The target is a DUF2508 family protein from Eubacteriales, possibly a single domain of it: MRVFSFPFGKKKVPSPLELRQAQLLEDLTETRRQLAAARCLFQQASDQDLVAASVYEINALQARYSYLLHQAKLHEVRRSAWAAS

The starting antibody Fv, with each chain numbered sequentially, is: VH: DVQLQESGPSLVKPSQTLSLTCSVTGDSITNYLWSWIRKFPGNRLEYMGYVTQGGNTIYNPSLKSRISITRDTSKNQYYLDLNSVTTEDTATYYCANTEKGYWGQGTLVTVSA VL: DIVLTQSPATLSVTPGNSVSLSCRASQSIEDDLHWYQQKSHESPRLLIKAADELESGIPSRFSGSGSGTDFTLSINSVETEDFGMYFCQQSFTLYYTFGGGTKLEIK

Predicted structure:
Amino acid sequence: MRVFSFPFGKKKVPSPLELRQAQLLEDLTETRRQLAAARCLFQQASDQDLVAASVYEINALQARYSYLLHQAKLHEVRRSAWAAS
Amino acid sequence: DVQLQESGPSLVKPSQTLSLTCSVTGDSITNYLWSWIRKFPGNRLEYMGYVTQGGNTIYNPSLKSRISITRDTSKNQYYLDLNSVTTEDTATYYCANTEKGYWGQGTLVTVSA
Amino acid sequence: DIVLTQSPATLSVTPGNSVSLSCRASQSIEDDLHWYQQKSHESPRLLIKAADELESGIPSRFSGSGSGTDFTLSINSVETEDFGMYFCQQSFTLYYTFGGGTKLEIK
């Protein structure tokens, strides 16, 4: 439940930091799902063009996953500094 | 029970092709990934490459110009060819399914004049 | 390409003591890290897959932990049959790689 103060009632509004964290976790989860699917295609496909497509997709998803992990690490540093202030 | 057995020559001369066979029983080589791995003197392991369920191959980039992995699904065998060998290719060669933890007993291949 | 750095290169231990072996990846490989044991004149034996999943038939004194870049294989109360080489291997990328190995020897 999301709450912040208003004159007429209570709503829980996530902070910008909380919204960013939720989006990063969702993106990581979806990227892992896509990577699993691409690996499955790579292992099972016999068509050379499908295999080549799966290789490109795996490489792109691994790069995206590494980017998202780096962003998540940076986000935790920002959250930690914020909480300490 | 799944069993893998390497076979082939134990001595190969420099510049020749090293050819090995892996015979697989207890599972079809059209399932999972099937690999060649070698262990050098000094206990260093190198993943040489593998063949996929669909019959496609991935090779270690350092070997790409010299390595070929093929299979014969009717015999349930897969093969390693390593071209233009040197004494640096002396190693114990293993066939393996690393996803399942299945390994052959290994075969020592010496490259010597 | 993924480099796996294992440390220490050699670990001497008295049977009955506990040890930890390290494997560090040059980039995140999630939990796609596997541990093997290889004794003299034997084939490698899979101990742990996916960082922490103990293989069937492997004694419970073996355990794995870690994710991302830092991984540990732990042996609680080392037995004499545990001496040998230990390797980590990653399957995160299409090109699989091994670590350089750790030799576990009797002190």

Every structure and effect described here comes from a computer prediction of the interface, and none is measured.

## An acid at VH 53

What does VH Q53D, in CDR-H2, do to the starting design? It is predicted to bind worse. Q53 makes a backbone-to-backbone hydrogen bond with target Q43. Aspartate has the same backbone atoms, but the model cannot place this design reliably, so contacts cannot explain the loss.

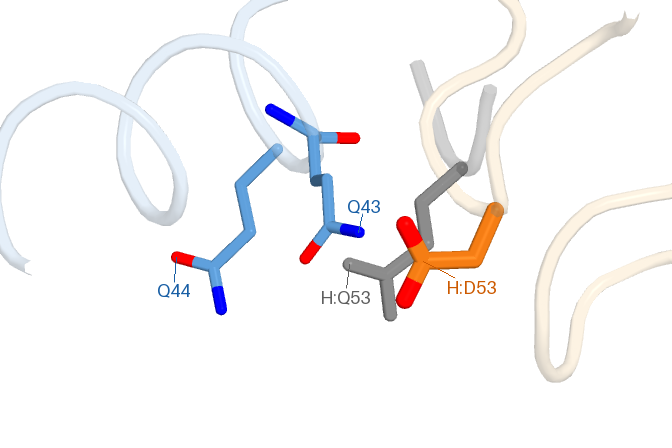
VH Q53D beside target Q43 and Q44, with the old side chain gray, the new one orange and the target's residues blue. In every panel, a dashed line is a polar contact in that particular model; the discussion ignores those that don't recur across predictions.

## Valine at VL 93

Does VL T93V, in CDR-L3, make a difference? Predicted binding stays about the same, and the starting design is kept. T93 only grazes target Q62, so trading its hydroxyl for a methyl may matter little, though the new pose is too uncertain to confirm this.

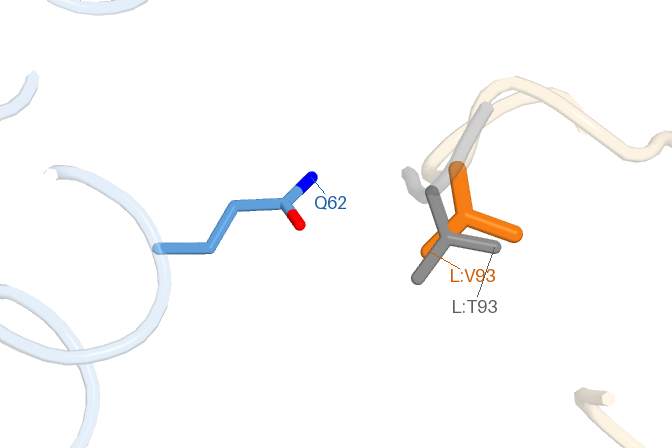
VL T93V near target Q62.

## Histidine at VH 56

How does VH N56H, in CDR-H2, fare? It is predicted to bind better and becomes the best design so far. Asparagine hydrogen-bonds to the backbone of target A45, in a loop, and rests against V51. Histidine keeps only the V51 contact, but VH T52 gains a hydrogen bond to the backbone of target Q43. The ring may help by settling CDR-H2 as a whole.

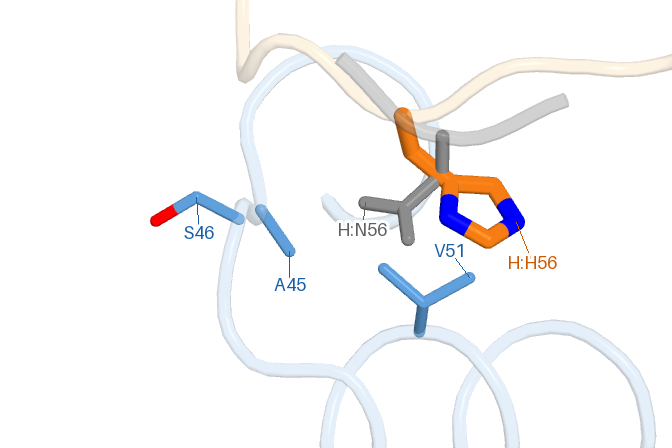
VH N56H with target A45, S46 and V51.

## Proline and tryptophan

What happens when VH Q53P is paired with VL E30W, in CDR-L1? The design is predicted to bind better, and both changes are carried forward. Proline gives up glutamine's hydrogen bonds to target Q43 but still lies against it, as VH H56 now does too. Where E30 touches only target Y65, the broad tryptophan ring also covers R32 and L35. A stiffer loop or more buried surface could be responsible, and the pairing leaves the credit undecided.

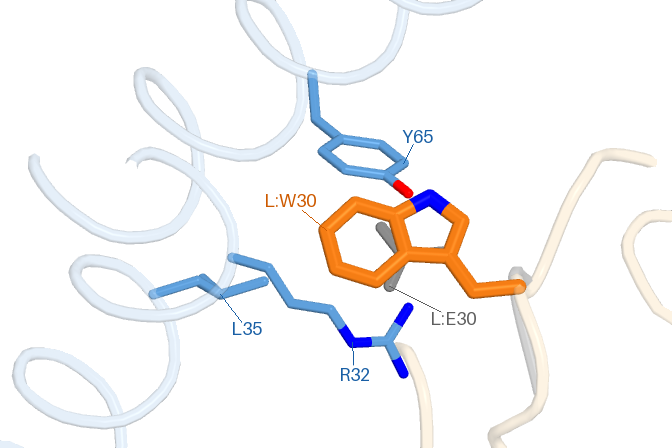
VL E30W with target R32, L35 and Y65.

## VH 53 and 54 together

Is there room in CDR-H2 for VH P53R and G54L? This design is predicted to bind worse than the best design so far. The pose shifts, arginine finds no lasting partner, and leucine meets target S46 in place of glycine's backbone hydrogen bond with Q43. VH L33 and T52 also lose Q43, and new contacts with target F42, A52 and V55 apparently do not compensate.

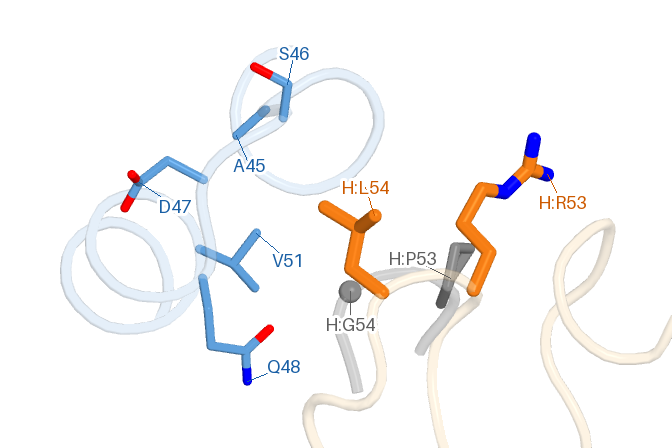
VH G54L and P53R near target A45, S46, D47, Q48 and V51, with the old binder laid onto the new pose.

## Tyrosine at VH 33

What about VH L33Y, in CDR-H1? Predicted binding gets worse. Leucine sits against target Q43, whereas tyrosine only brushes it, and VH H56 loses its contact with Q43 as well. The rigid ring may fit less comfortably here.

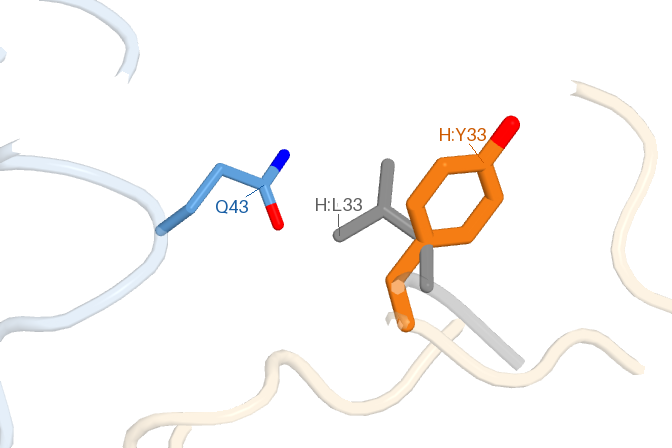
VH L33Y beside target Q43.

## Tryptophan at VL 92

What follows from VL F92W, in CDR-L3? The design is predicted to bind far better and takes over as the best design so far. Tryptophan keeps phenylalanine's backbone hydrogen bonds to target R39 and Q62 and its packing on Q62, while also reaching L35 and Y65. Nearby, VL S28 gains a hydrogen bond to Y65, and VL W30 trades target L35 for L28. The larger ring probably fills more of the surface between the two target helices.

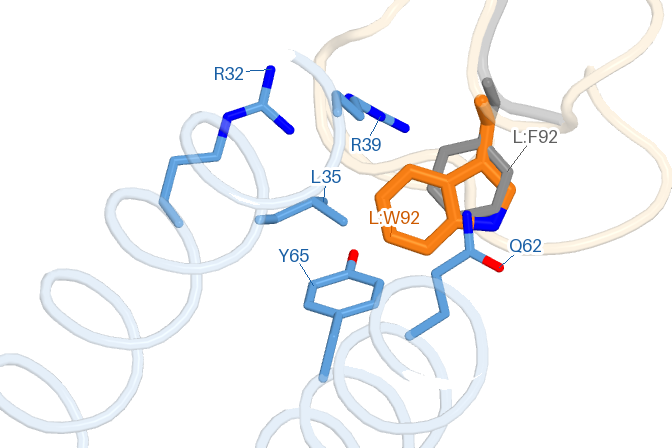
VL F92W among target R32, L35, R39, Q62 and Y65.

## Two smaller side chains

Where do VH I58V, in CDR-H2, and VL W30L lead? Together they are predicted to bind worse. Valine still touches target F42, as isoleucine does, but leucine keeps only R32 and Y65, letting go of target L28 and T31. VL S28 loses its hydrogen bond to Y65, VL W92 its packing there, and VL D32 its salt bridge to target R32. The lost contacts point toward W30L, although it is not tested alone.

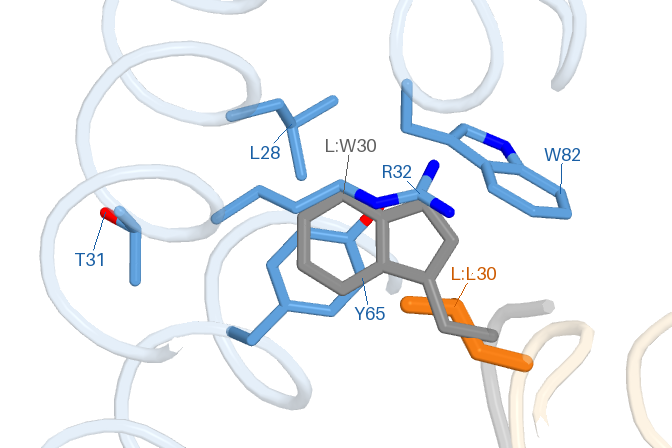
VL W30L with target L28, T31, R32, Y65 and W82.

## Asparagine at VH 33

How does a polar residue do in VH L33N? Predicted binding is essentially unchanged, so leucine stays. Asparagine makes only glancing contact with target Q43, while VL W30 gains a backbone hydrogen bond to target Y65. Close packing from VH 33 seems dispensable in this design.

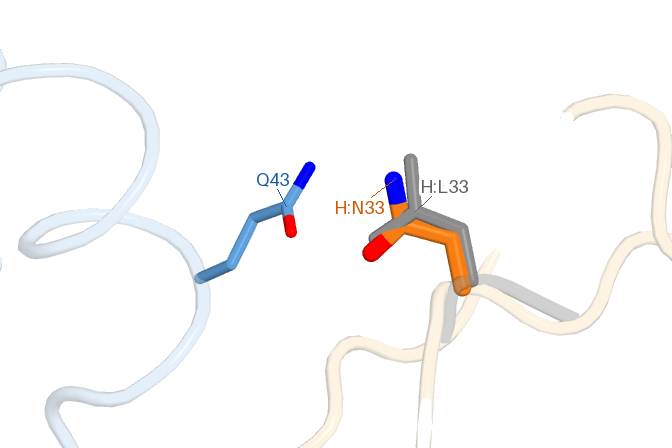
VH L33N beside target Q43.

## Tryptophan at VL 32

What does VL D32W bring to CDR-L1? It is predicted to bind worse. Aspartate forms salt bridges with target R32 and R39, while tryptophan offers neutral packing on L35 and R39. VL W30 and S91 gain backbone hydrogen bonds, but VL L94 loses target V55. The two arginines probably favor a negative charge over extra bulk.

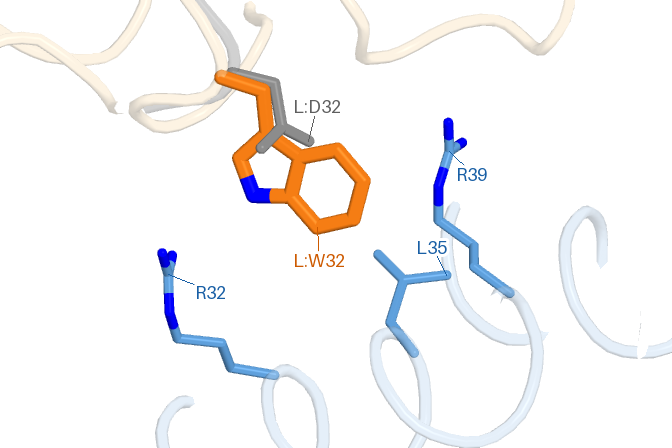
VL D32W with target R32, L35 and R39.

## Asparagine at VH 56

What if VH H56N restores the original residue? The design is predicted to bind about as well, and histidine is retained. By now H56 hydrogen-bonds to the backbone of target F42 and A45 and lies against F42, Q43 and V51. Asparagine keeps the A45 bond and adds one to target Q48, while VH T52 picks up F42. Histidine's earlier advantage thus seems to depend on the rest of the design.

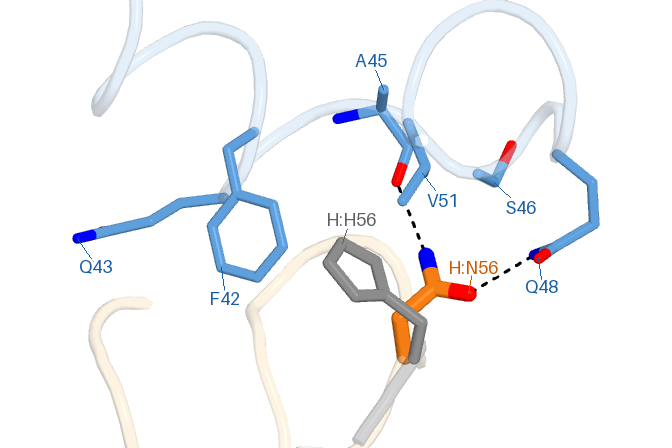
VH H56N with target F42, Q43, A45, S46, Q48 and V51.

## Two changes in CDR-L1

How do VL S28I and D32Y work together? The pair is predicted to bind worse. Isoleucine touches target L69 but cannot make serine's hydrogen bond to Y65. Tyrosine rests on target R39, replacing both of aspartate's salt bridges. Either loss of polar pairing could contribute, and a new backbone hydrogen bond from VL S91 to R39 does not appear to offset them.

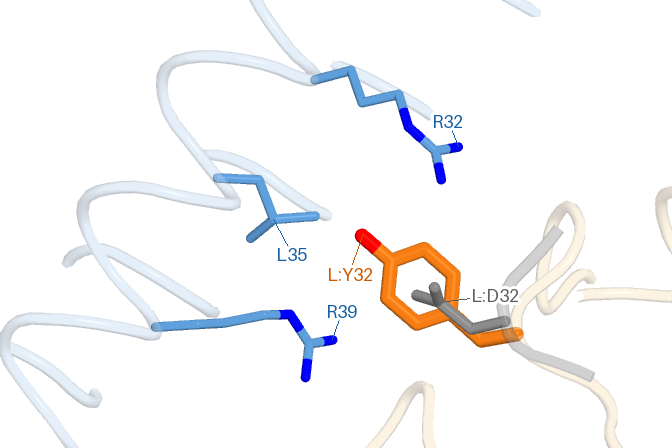
VL D32Y with target R32, L35 and R39.

## VH 33 and 58 together

What comes of combining VH L33Y with I58V? Predicted binding holds roughly level, and neither change is adopted. Tyrosine takes over leucine's packing on target Q43, and valine takes over isoleucine's on F42. L33Y alone did worse earlier, but both I58V and VL W92 are new since then, so the difference cannot be assigned to either.

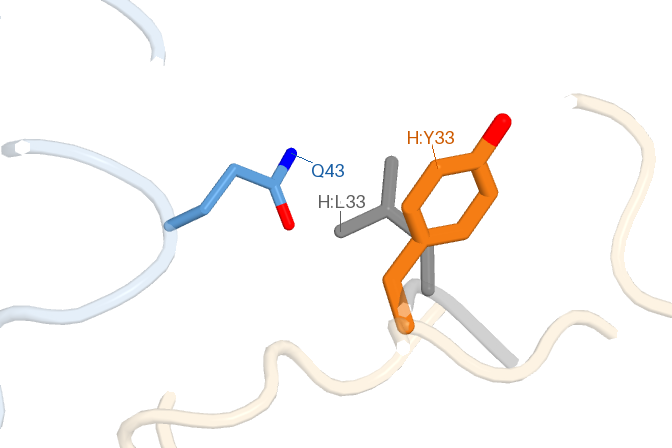
VH L33Y beside target Q43.

## VH 54 and 56 together

What is the effect of VH G54Q with H56M? This design is predicted to bind far worse. The original residues supply hydrogen bonds to the backbone of target F42, Q43 and A45, but no dependable pose emerges to show what replaces them. Methionine's side chain cannot stand in for histidine's hydrogen bonding, and the turn may need glycine's flexibility, though both explanations are conjecture.

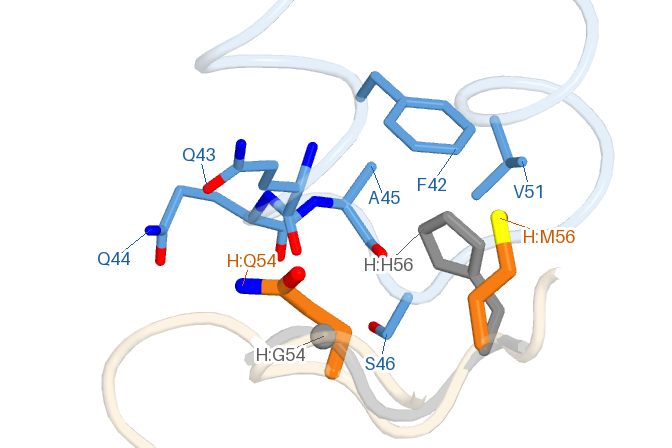
VH G54Q and H56M near target F42 through S46 and V51, with the variant laid onto the earlier design's pose.

## Threonine and tyrosine

And VH H56T with VL L94Y, in CDR-L3? The prediction is for worse binding. Threonine just skims target A45 and V51, without histidine's hydrogen bonds. Tyrosine keeps leucine's contact with target F42 but loses V55. Both changes thin out the contacts around F42, so either may be at fault.

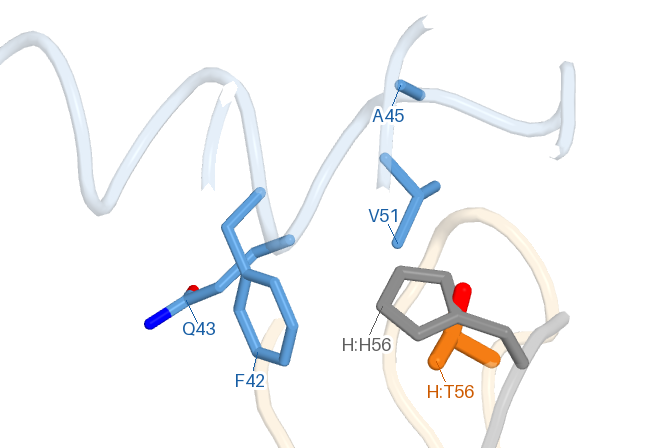
VH H56T with target F42, Q43, A45 and V51.

## Phenylalanine at VH 33

How does VH L33F compare? It is predicted to bind worse. Phenylalanine lies against target Q43 just as leucine does, and the only loss is VH P53's contact with target Q44. The contacts explain little, but no aromatic residue tried here has brought a gain.

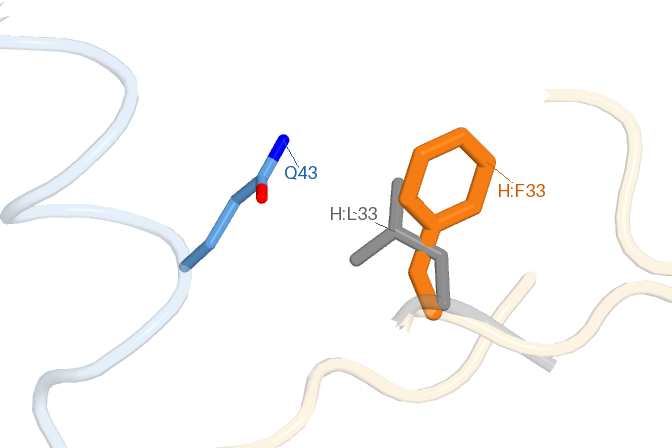
VH L33F beside target Q43.

## Two positive charges

What do VH P53K and VL W30R do? They lead to worse predicted binding. Lysine exchanges proline's packing on target Q43 and Q44 for a backbone hydrogen bond with Q43, while VH L33 loses Q43 and VH T52 and H56 each lose a hydrogen bond. Arginine gives up target L28 and T31 and brings a positive charge close to R32 and R39. Repulsion is plausible, but cannot be separated from the disturbance in CDR-H2.

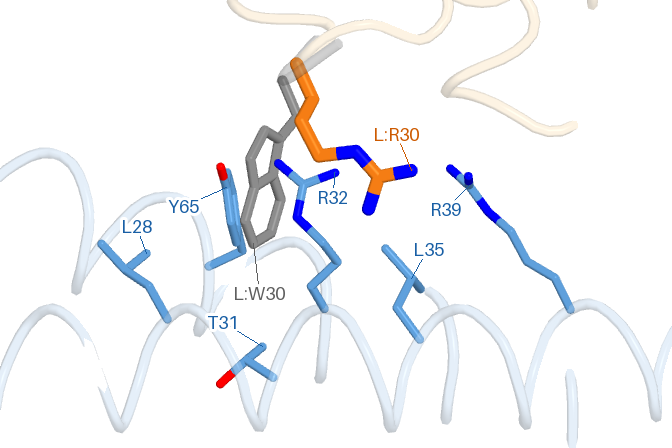
VL W30R with target L28, T31, R32, L35, R39 and Y65.

## Leucine at VL 28

What does VL S28L do on its own? It is predicted to bind worse. Serine touches and hydrogen-bonds to target Y65, whereas leucine contacts L69, and VL W30 loses target L28. As with isoleucine earlier, a hydrophobic contact seems a poor exchange for the hydroxyl.

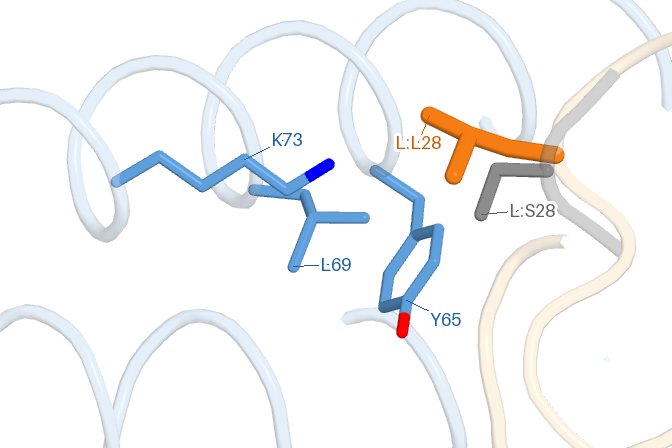
VL S28L with target Y65, L69 and K73.

## What this target wants

The best design overall carries VH Q53P and N56H with VL E30W and F92W. It has a confidently modelled interface and is predicted to bind far better than the start: VH: DVQLQESGPSLVKPSQTLSLTCSVTGDSITNYLWSWIRKFPGNRLEYMGYVTPGGHTIYNPSLKSRISITRDTSKNQYYLDLNSVTTEDTATYYCANTEKGYWGQGTLVTVSA VL: DIVLTQSPATLSVTPGNSVSLSCRASQSIWDDLHWYQQKSHESPRLLIKAADELESGIPSRFSGSGSGTDFTLSINSVETEDFGMYFCQQSWTLYYTFGGGTKLEIK

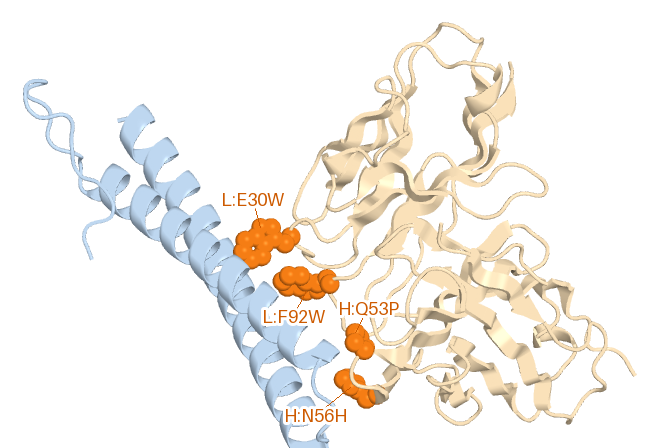
The final complex, with the target pale blue, the binder pale orange and the side chains that differ from the start as orange spheres.

On the target's helices, the predictions favor broad aromatic surface backed by polar partners. Tryptophan at VL 92, covering target L35, Q62 and Y65, is the clearest single gain, and VL W30 extends the cover to target L28, T31 and R32. Beside them, the favored residues are serine at VL 28 for target Y65 and aspartate at VL 32 for target R32 and R39, with VL D31 also pairing with R32.

Around target F42 to A45, the predictions favor a CDR-H2 that hydrogen-bonds to the target's backbone, with VH T52, P53, G54 and either histidine or asparagine at 56. VH I58 and VL L94 supply aliphatic contact with target F42, and leucine or asparagine serves at VH 33.

The predictions argue against aromatics at VL 32 and hydrophobic replacements at VL 28, and show no benefit from rings at VH 33. Designs with a charge at VH 53, a side chain at VH 54, or leucine or arginine at VL 30 are also disfavored, though most of that evidence comes from paired changes.